Designing a minibinder against the head-to-tail stopper

The binder covered a patch of the head-to-tail stopper where beta strands display aromatic and aliphatic side chains, bordered by an arginine and a basic N-terminal segment carrying a tryptophan. The 73-residue starting design met this surface with its third and fourth helices.

Target sequence: MKRSWLTPVERLREGPPEIDRDGDPIAGSGVITKDPLPDALFAPGGSQILVAPGVAAVVDEPTLYWRGSEVIDVVATDKVRVAGRVWTPEGNPARWPQGVVLKLKAQEAKNRG

Starting binder: SELEVIKKAKELLKEAKEKGSKKILDAMISFLKSNGIFDEDDEGYAEFLFEVGGYEDLEYFLDKMQADIEASQ

Backbone model:
Amino acid sequence: MKRSWLTPVERLREGPPEIDRDGDPIAGSGVITKDPLPDALFAPGGSQILVAPGVAAVVDEPTLYWRGSEVIDVVATDKVRVAGRVWTPEGNPARWPQGVVLKLKAQEAKNRG
Amino acid sequence: SELEVIKKAKELLKEAKEKGSKKILDAMISFLKSNGIFDEDDEGYAEFLFEVGGYEDLEYFLDKMQADIEASQ
């Protein structure tokens, strides 16, 4: 790494799905491309451990910060790998004069229940 | 004594947070710049971190800088 406080960031983007013989997209058939984004400050945010009888919850809502005027090619439908985990963007990146911010949330399991 | 400088900066940041004082925050950033820890880009970046993520994200940034200084000793 160029600076020890910066962390490598990888964009995970699903390409267009394959189409079946009926003209319908095949779910999950899009090729996942993995491309580096510029290294960023990965701020883990506040983690909470809520301890109640039989329940513990940890809230991870980290933020990525990029410096300068560089365009960061990531959108809310991508996934992002950083710090050994895959995260879901909470929205599109926000441009500020000093840099770009992307808020993240933990990947949520669709079948919790 | 980069380590002493960053530790003092973290104390100033904690005081700024406790008092809600932008003046102490600005003094902390100036202190880091005058001691060679921050350059011009770092100064702007610190303000950016504060405006987006508040004291907590700026504190984390200083924690990472301290760790980098400790690793280089």

All structures and outcomes here came from a prediction model, not from measurement, and real binding may differ. Each variant was made from, and compared with, the best design so far, called the template.

1. D57F scored below the starting template. Binder Asp57, in helix 4, had hydrogen-bonded to target Tyr65 and rested against it. A phenyl ring cannot make that bond, a plausible reason why the variant could not be placed reliably.

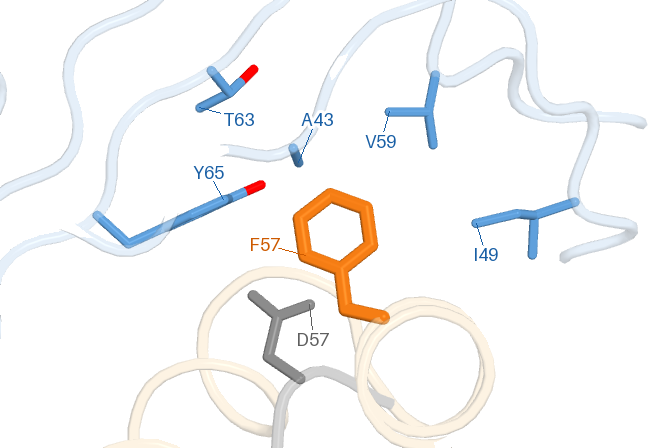
D57F near target Ala43, Thr63 and Tyr65, with the old side chain gray, the new one orange and target residues blue. The close-ups each come from a single predicted structure, whose polar contacts are dashed; the description keeps to bonds found in a majority of the models.

2. Y45L with V52P was predicted to impair binding severely. In helix 3, binder Tyr45 had lain against target Leu41, Tyr65 and Arg67, and binder Val52 against target Tyr65, Trp96 and Val101. No dependable complex emerged. Proline may have disrupted the helix, though losing the ring at 45 could also have mattered.

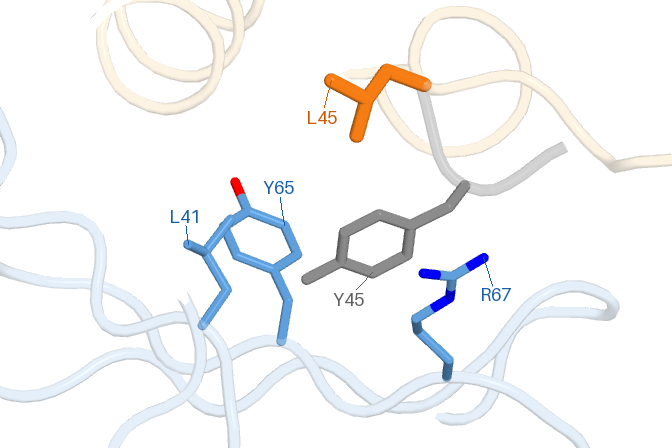
Y45L superimposed on the template's pose, beside target Leu41, Tyr65 and Arg67.

3. Combining L49V, V52N, G53I and D68S gave a variant that scored below the template, with its placement uncertain. Binder Leu49, Val52 and Gly53 had all contacted target Tyr65, while binder Asp68 had hydrogen-bonded to target Ser4. Polar asparagine may have suited the hydrophobic patch poorly, but no single cause was isolated.

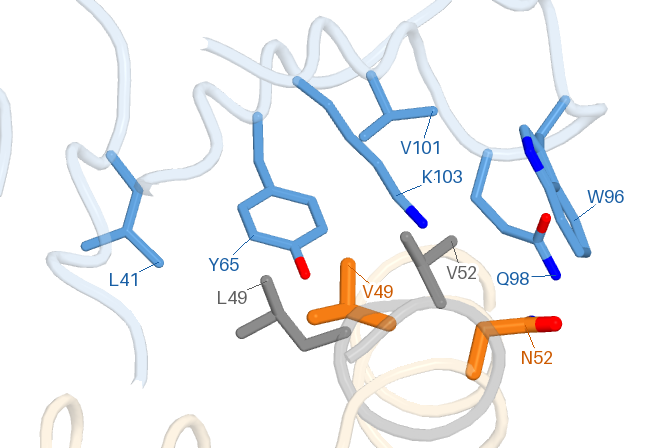
V52N and L49V overlaid on the template's pose, with target Leu41, Tyr65, Trp96 and Val101.

4. F48M and L49I were predicted to improve binding, and both entered the template. Binder Met48 kept the phenylalanine's contacts with target Trp96, Gln98, Gly99 and Val101, but not Tyr65 or Val100. Binder Ile49 retained target Tyr65 and left Leu41. Flexible methionine may have fitted more comfortably, although the contacts alone did not explain the gain.

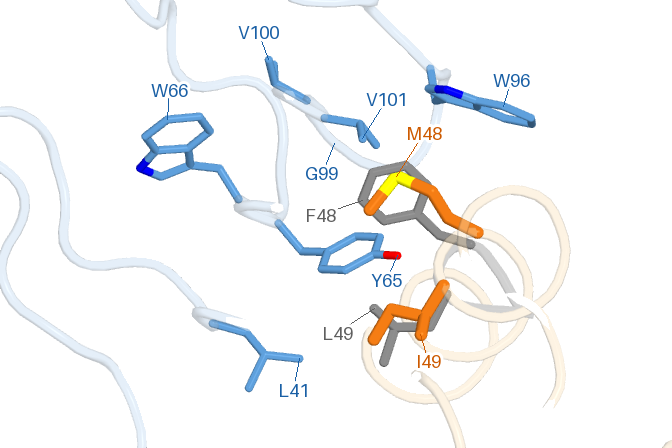
F48M and L49I facing target Leu41, Tyr65, Trp96 and Val101.

5. G53Y scored far below the template. The backbone of binder Gly53 had hydrogen-bonded to target Tyr65, and the variant found no convincing orientation. Having no side chain probably allowed a close approach that a bulky ring obstructed.

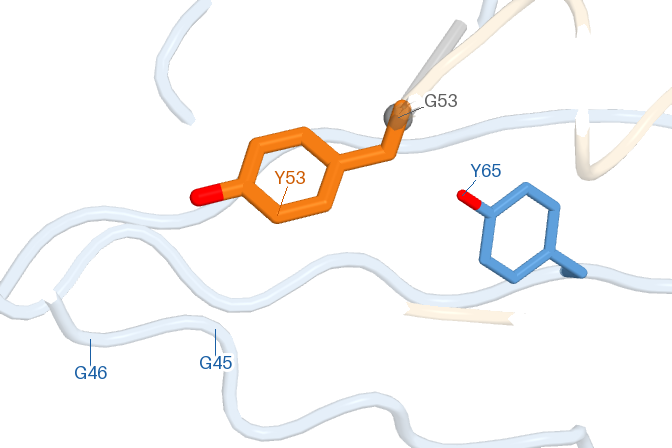
G53Y beside target Gly45, Gly46 and Tyr65.

6. Together, Y45V, I49L, V52Y and K64M impaired predicted binding. Binder Tyr52 made new hydrogen bonds to target Trp96 and Lys103, but target Tyr65 lost its contacts with binder positions 45, 52 and 53. Binder Val45 touched only target Met1, while positions 49 and 64 kept their partners. The new bonds apparently did not repay those losses.

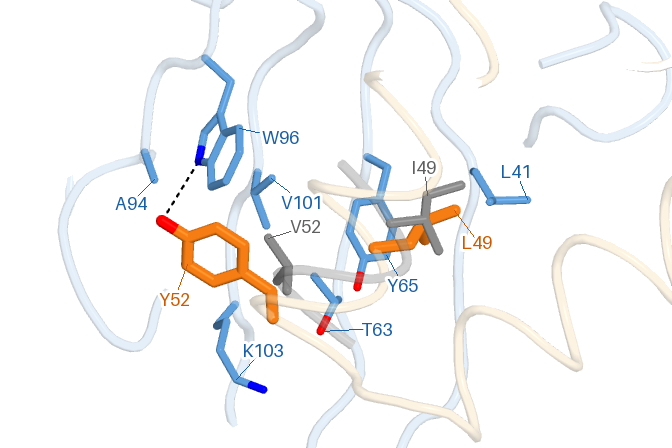
V52Y and I49L among target Tyr65, Trp96, Val101 and Lys103.

7. Y45F scored above the template and was kept. Binder Tyr45 had hydrogen-bonded to the backbone of target Tyr65. Phenylalanine gave up that bond but packed against target Trp5, Leu41 and Trp66 as well as Tyr65 and Arg67. Binder Asp39 and Asp41 also gained salt bridges to target Arg67. Removing the hydroxyl seemingly let the ring settle better into hydrophobic surroundings.

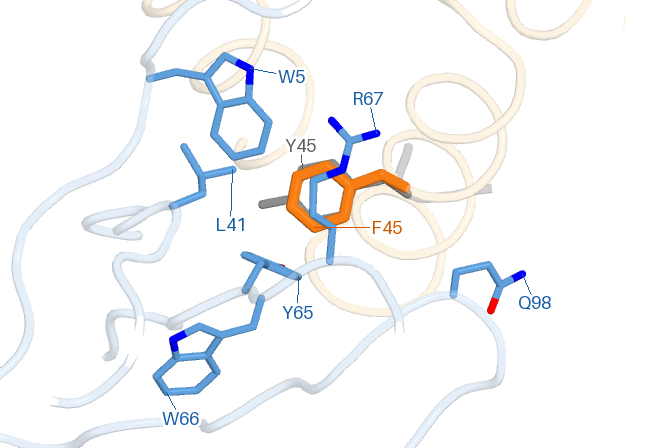
Y45F with target Trp5, Leu41, Tyr65, Trp66 and Arg67.

8. With D39E, D41W, I49W and I69M, predicted binding was greatly impaired, and no trustworthy arrangement was found. Both binder aspartates had paired with target Arg67, binder Ile49 had touched target Leu41 and Tyr65, and binder Ile69 target Met1. Lost charge at 41 and crowding at 49 were both plausible causes.

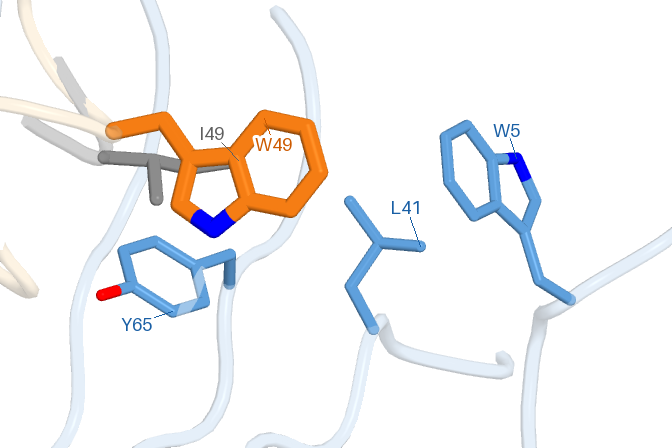
I49W near target Trp5, Leu41 and Tyr65.

9. The F45V and D68H variant scored below the template. Of the broad surface under binder Phe45, valine reached only target Arg67. Binder His68 still hydrogen-bonded to target Ser4 and also touched Trp5, so the missing ring seemed the likelier cause.

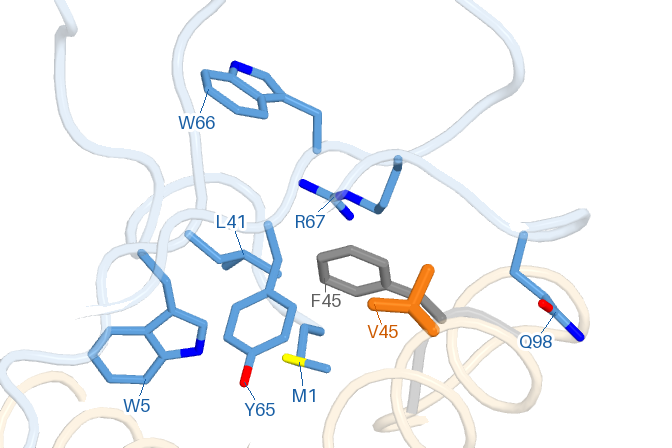
F45V opposite target Leu41, Tyr65, Trp66 and Arg67.

10. K23E left predicted binding essentially unchanged and was not adopted. Neither side chain at this helix 2 position engaged the target consistently, which probably explains why reversing the charge mattered so little.

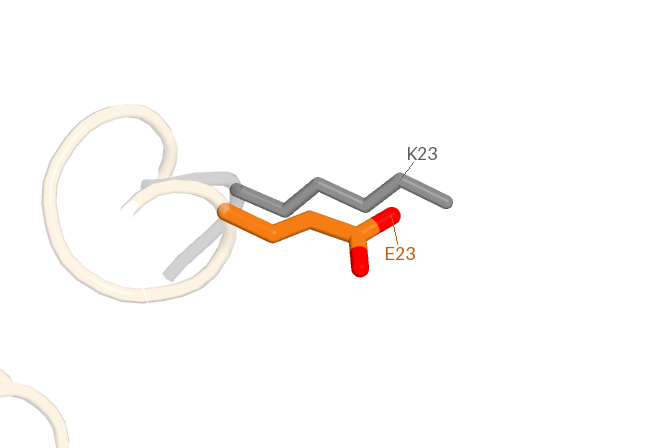
K23E, with no target residue near enough to draw.

11. K33E, M48I, I49L and D57F together scored far below the template, leaving the binding mode unresolved. Binder Lys33 had made no lasting target contact. The Asp57 replacement had already been unfavorable alone, and branched isoleucine may also have fitted less well than binder Met48 against target Trp96 and Val101.

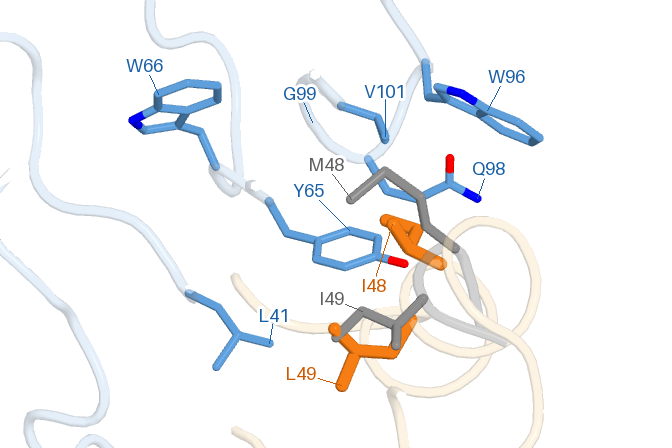
M48I and I49L mapped onto the template's pose, near target Tyr65, Trp96 and Val101.

12. K22L, Y60A, F61I and I69L improved predicted binding, and all were carried forward. The binder shifted. Its Ala60 kept target Ala43 and Pro44 but lost the tyrosine's contact with Leu41 and hydrogen bond to the Phe42 backbone. Binder Ile61 kept target Leu41 and traded Trp5 for Ala43, while position 69 moved from target Met1 to Trp5. Position 22 stayed off the interface. Smaller side chains may have let helix 4 reseat, though no replacement could be credited alone.

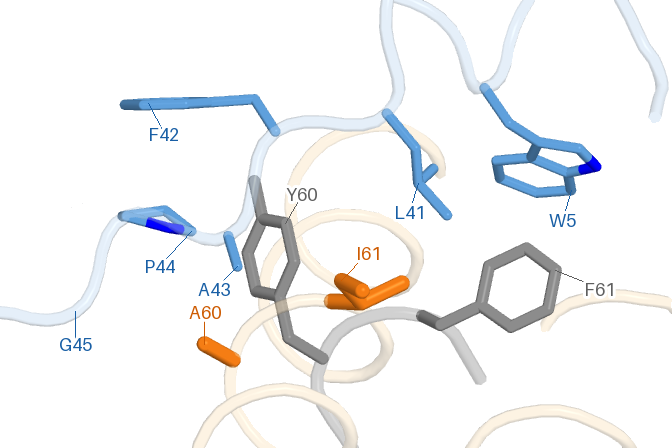
Y60A and F61I against target Trp5, Leu41, Ala43 and Pro44.

13. A variant bearing D42W, F45W, V52Y and D57F scored far below the template. In a shifted pose, binder Trp45 and Tyr52 still packed broadly, but positions 39 and 42 lost their salt bridges to target Arg67, and position 57 its hydrogen bond to target Tyr65. Extra aromatic surface appeared a poor substitute for these polar links.

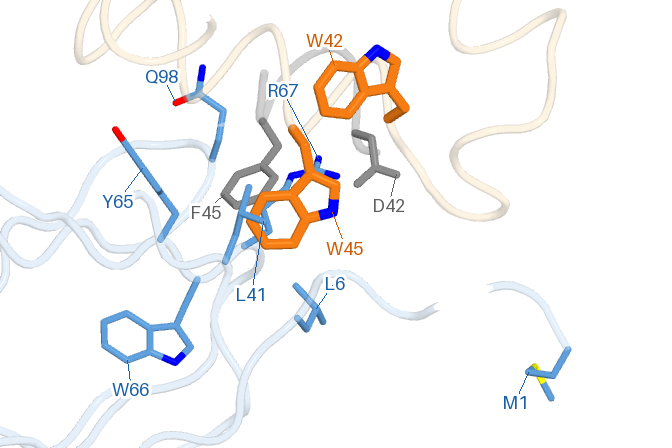
F45W and D42W around target Met1, Leu41, Tyr65 and Arg67.

14. I37L, D41E, F45I and D57W were predicted to impair binding sharply, and the new contacts could not be established. The variant lacked both the binder Phe45 ring, which had spanned target Met1, Leu41 and Tyr65 through Arg67, and binder Asp57's bond to target Tyr65. Those losses probably outweighed the conservative replacements at 37 and 41.

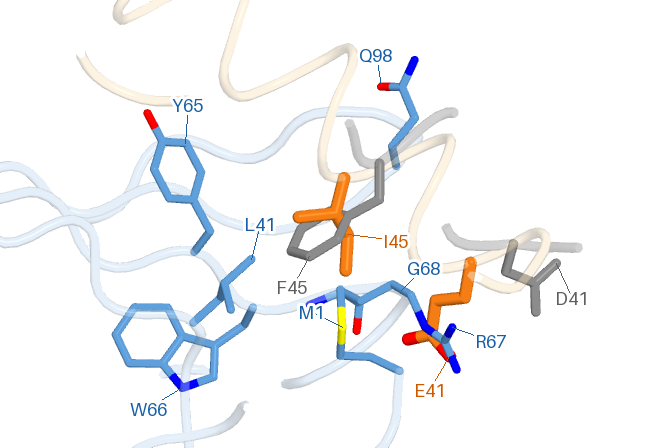
F45I and D41E placed on the template's pose, with target Leu41, Tyr65 and Arg67.

15. The set K17S, A46F, K64H and Q66R scored above the template and replaced it. Binder Phe46 reached target Met1 and Leu41, where alanine had made no stable contact. Binder His64 lay against target Trp5 instead of Thr7 and Phe42, and binder Asp68 gained hydrogen bonds to target Ser4 and Trp5. Positions 17 and 66 remained outside the interface, so better coverage of the target's N-terminal segment was a reasonable explanation.

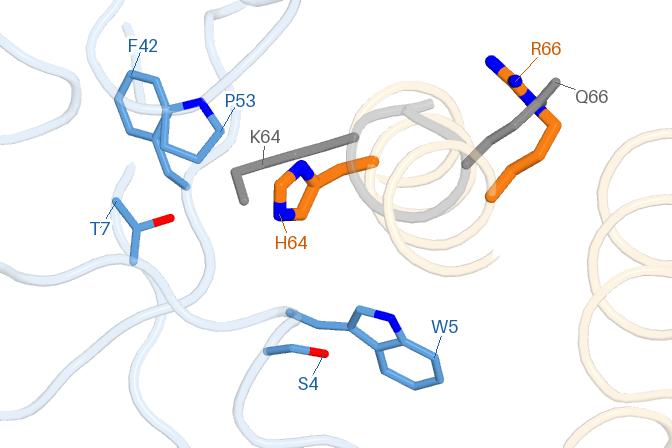
K64H and Q66R, shown with target Ser4, Trp5, Thr7 and Phe42.

16. Introducing I37G, D42Q, I49L and M65E strongly impaired predicted binding. The binder moved, and its positions 39 and 42 lost their salt bridges to target Arg67, although its Asp41 gained one. Binder Leu49 added target Leu41. Target Trp5 lost binder Ile37 and met glutamate instead of methionine at 65. Poorer charge pairing and a carboxylate against that ring may both have cost more than the new contacts returned.

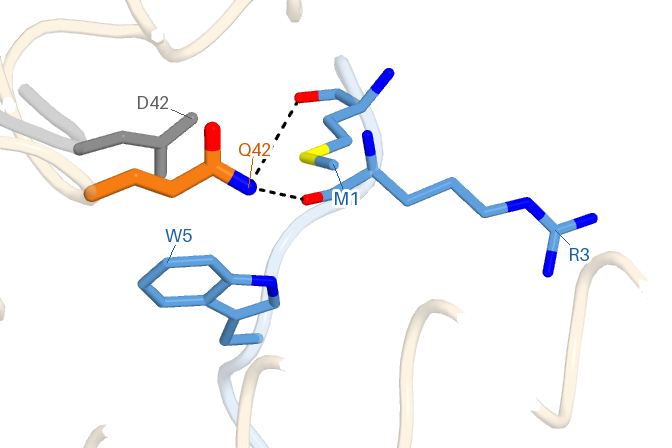
D42Q near target Met1, Arg3 and Trp5, with the old binder superimposed on the new pose.

17. I61M scored far below the template. Binder Met61 kept target Leu41 and added Trp5, but elsewhere binder Ile37 left target Trp5, binder Asp39 lost its salt bridge to target Arg67, and binder Asp42 its hydrogen bond to target Met1. The longer side chain may have gained local packing by disturbing the wider fit.

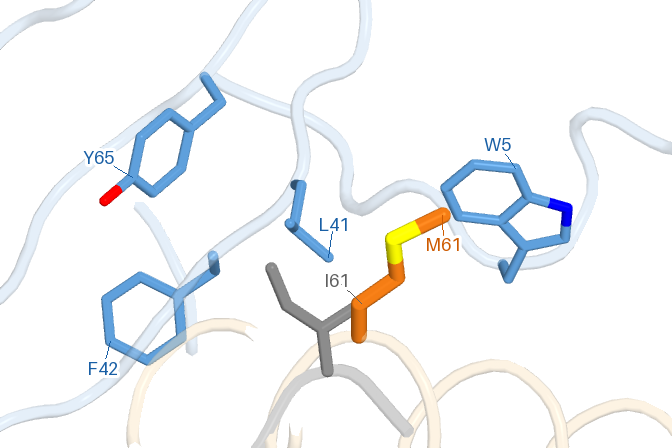
I61M beside target Trp5, Leu41, Phe42 and Tyr65.

The best design was variant 15, which scored far above the start and had a confidently predicted interface. It carried K17S, K22L, Y45F, A46F, F48M, L49I, Y60A, F61I, K64H, Q66R and I69L.

Final binder: SELEVIKKAKELLKEASEKGSLKILDAMISFLKSNGIFDEDDEGFFEMIFEVGGYEDLEAILDHMRADLEASQ

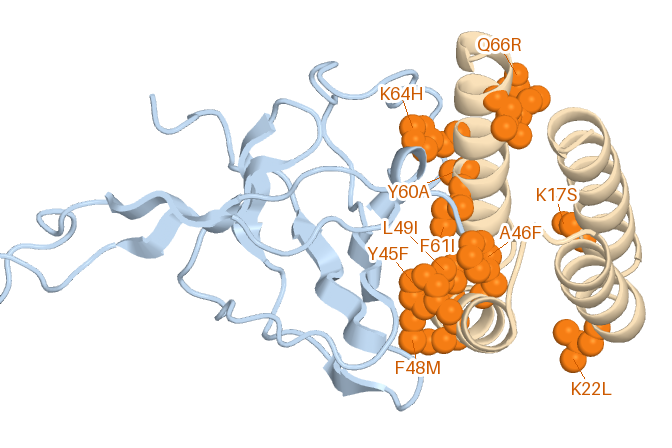
The final complex, with the target pale blue, the binder pale orange and side chains that differ from the start as orange spheres.

Against this target, the predictions favored a hydrophobic face on helix 3: binder Phe45 over target Leu41 and Tyr65 through Arg67, Met48 and Val52 against target Trp96 and Val101, Ile49 on target Tyr65, and Phe46 toward target Met1. In helix 4 they favored compact Ala60 and Ile61, with His64, Met65 and Leu69 around target Trp5. Only Phe45 was isolated as a gain, and the other retained replacements arrived in groups.

The favored polar partners were binder Asp39 and Asp42 for target Arg67, Asp57 for target Tyr65, and Asp68 for target Ser4 and Trp5. Single replacements argued against aromatic bulk at binder positions 53 and 57, and against methionine at 61. Combined replacements suggested also avoiding aliphatic residues at 45, proline in helix 3 and loss of the acid at 42.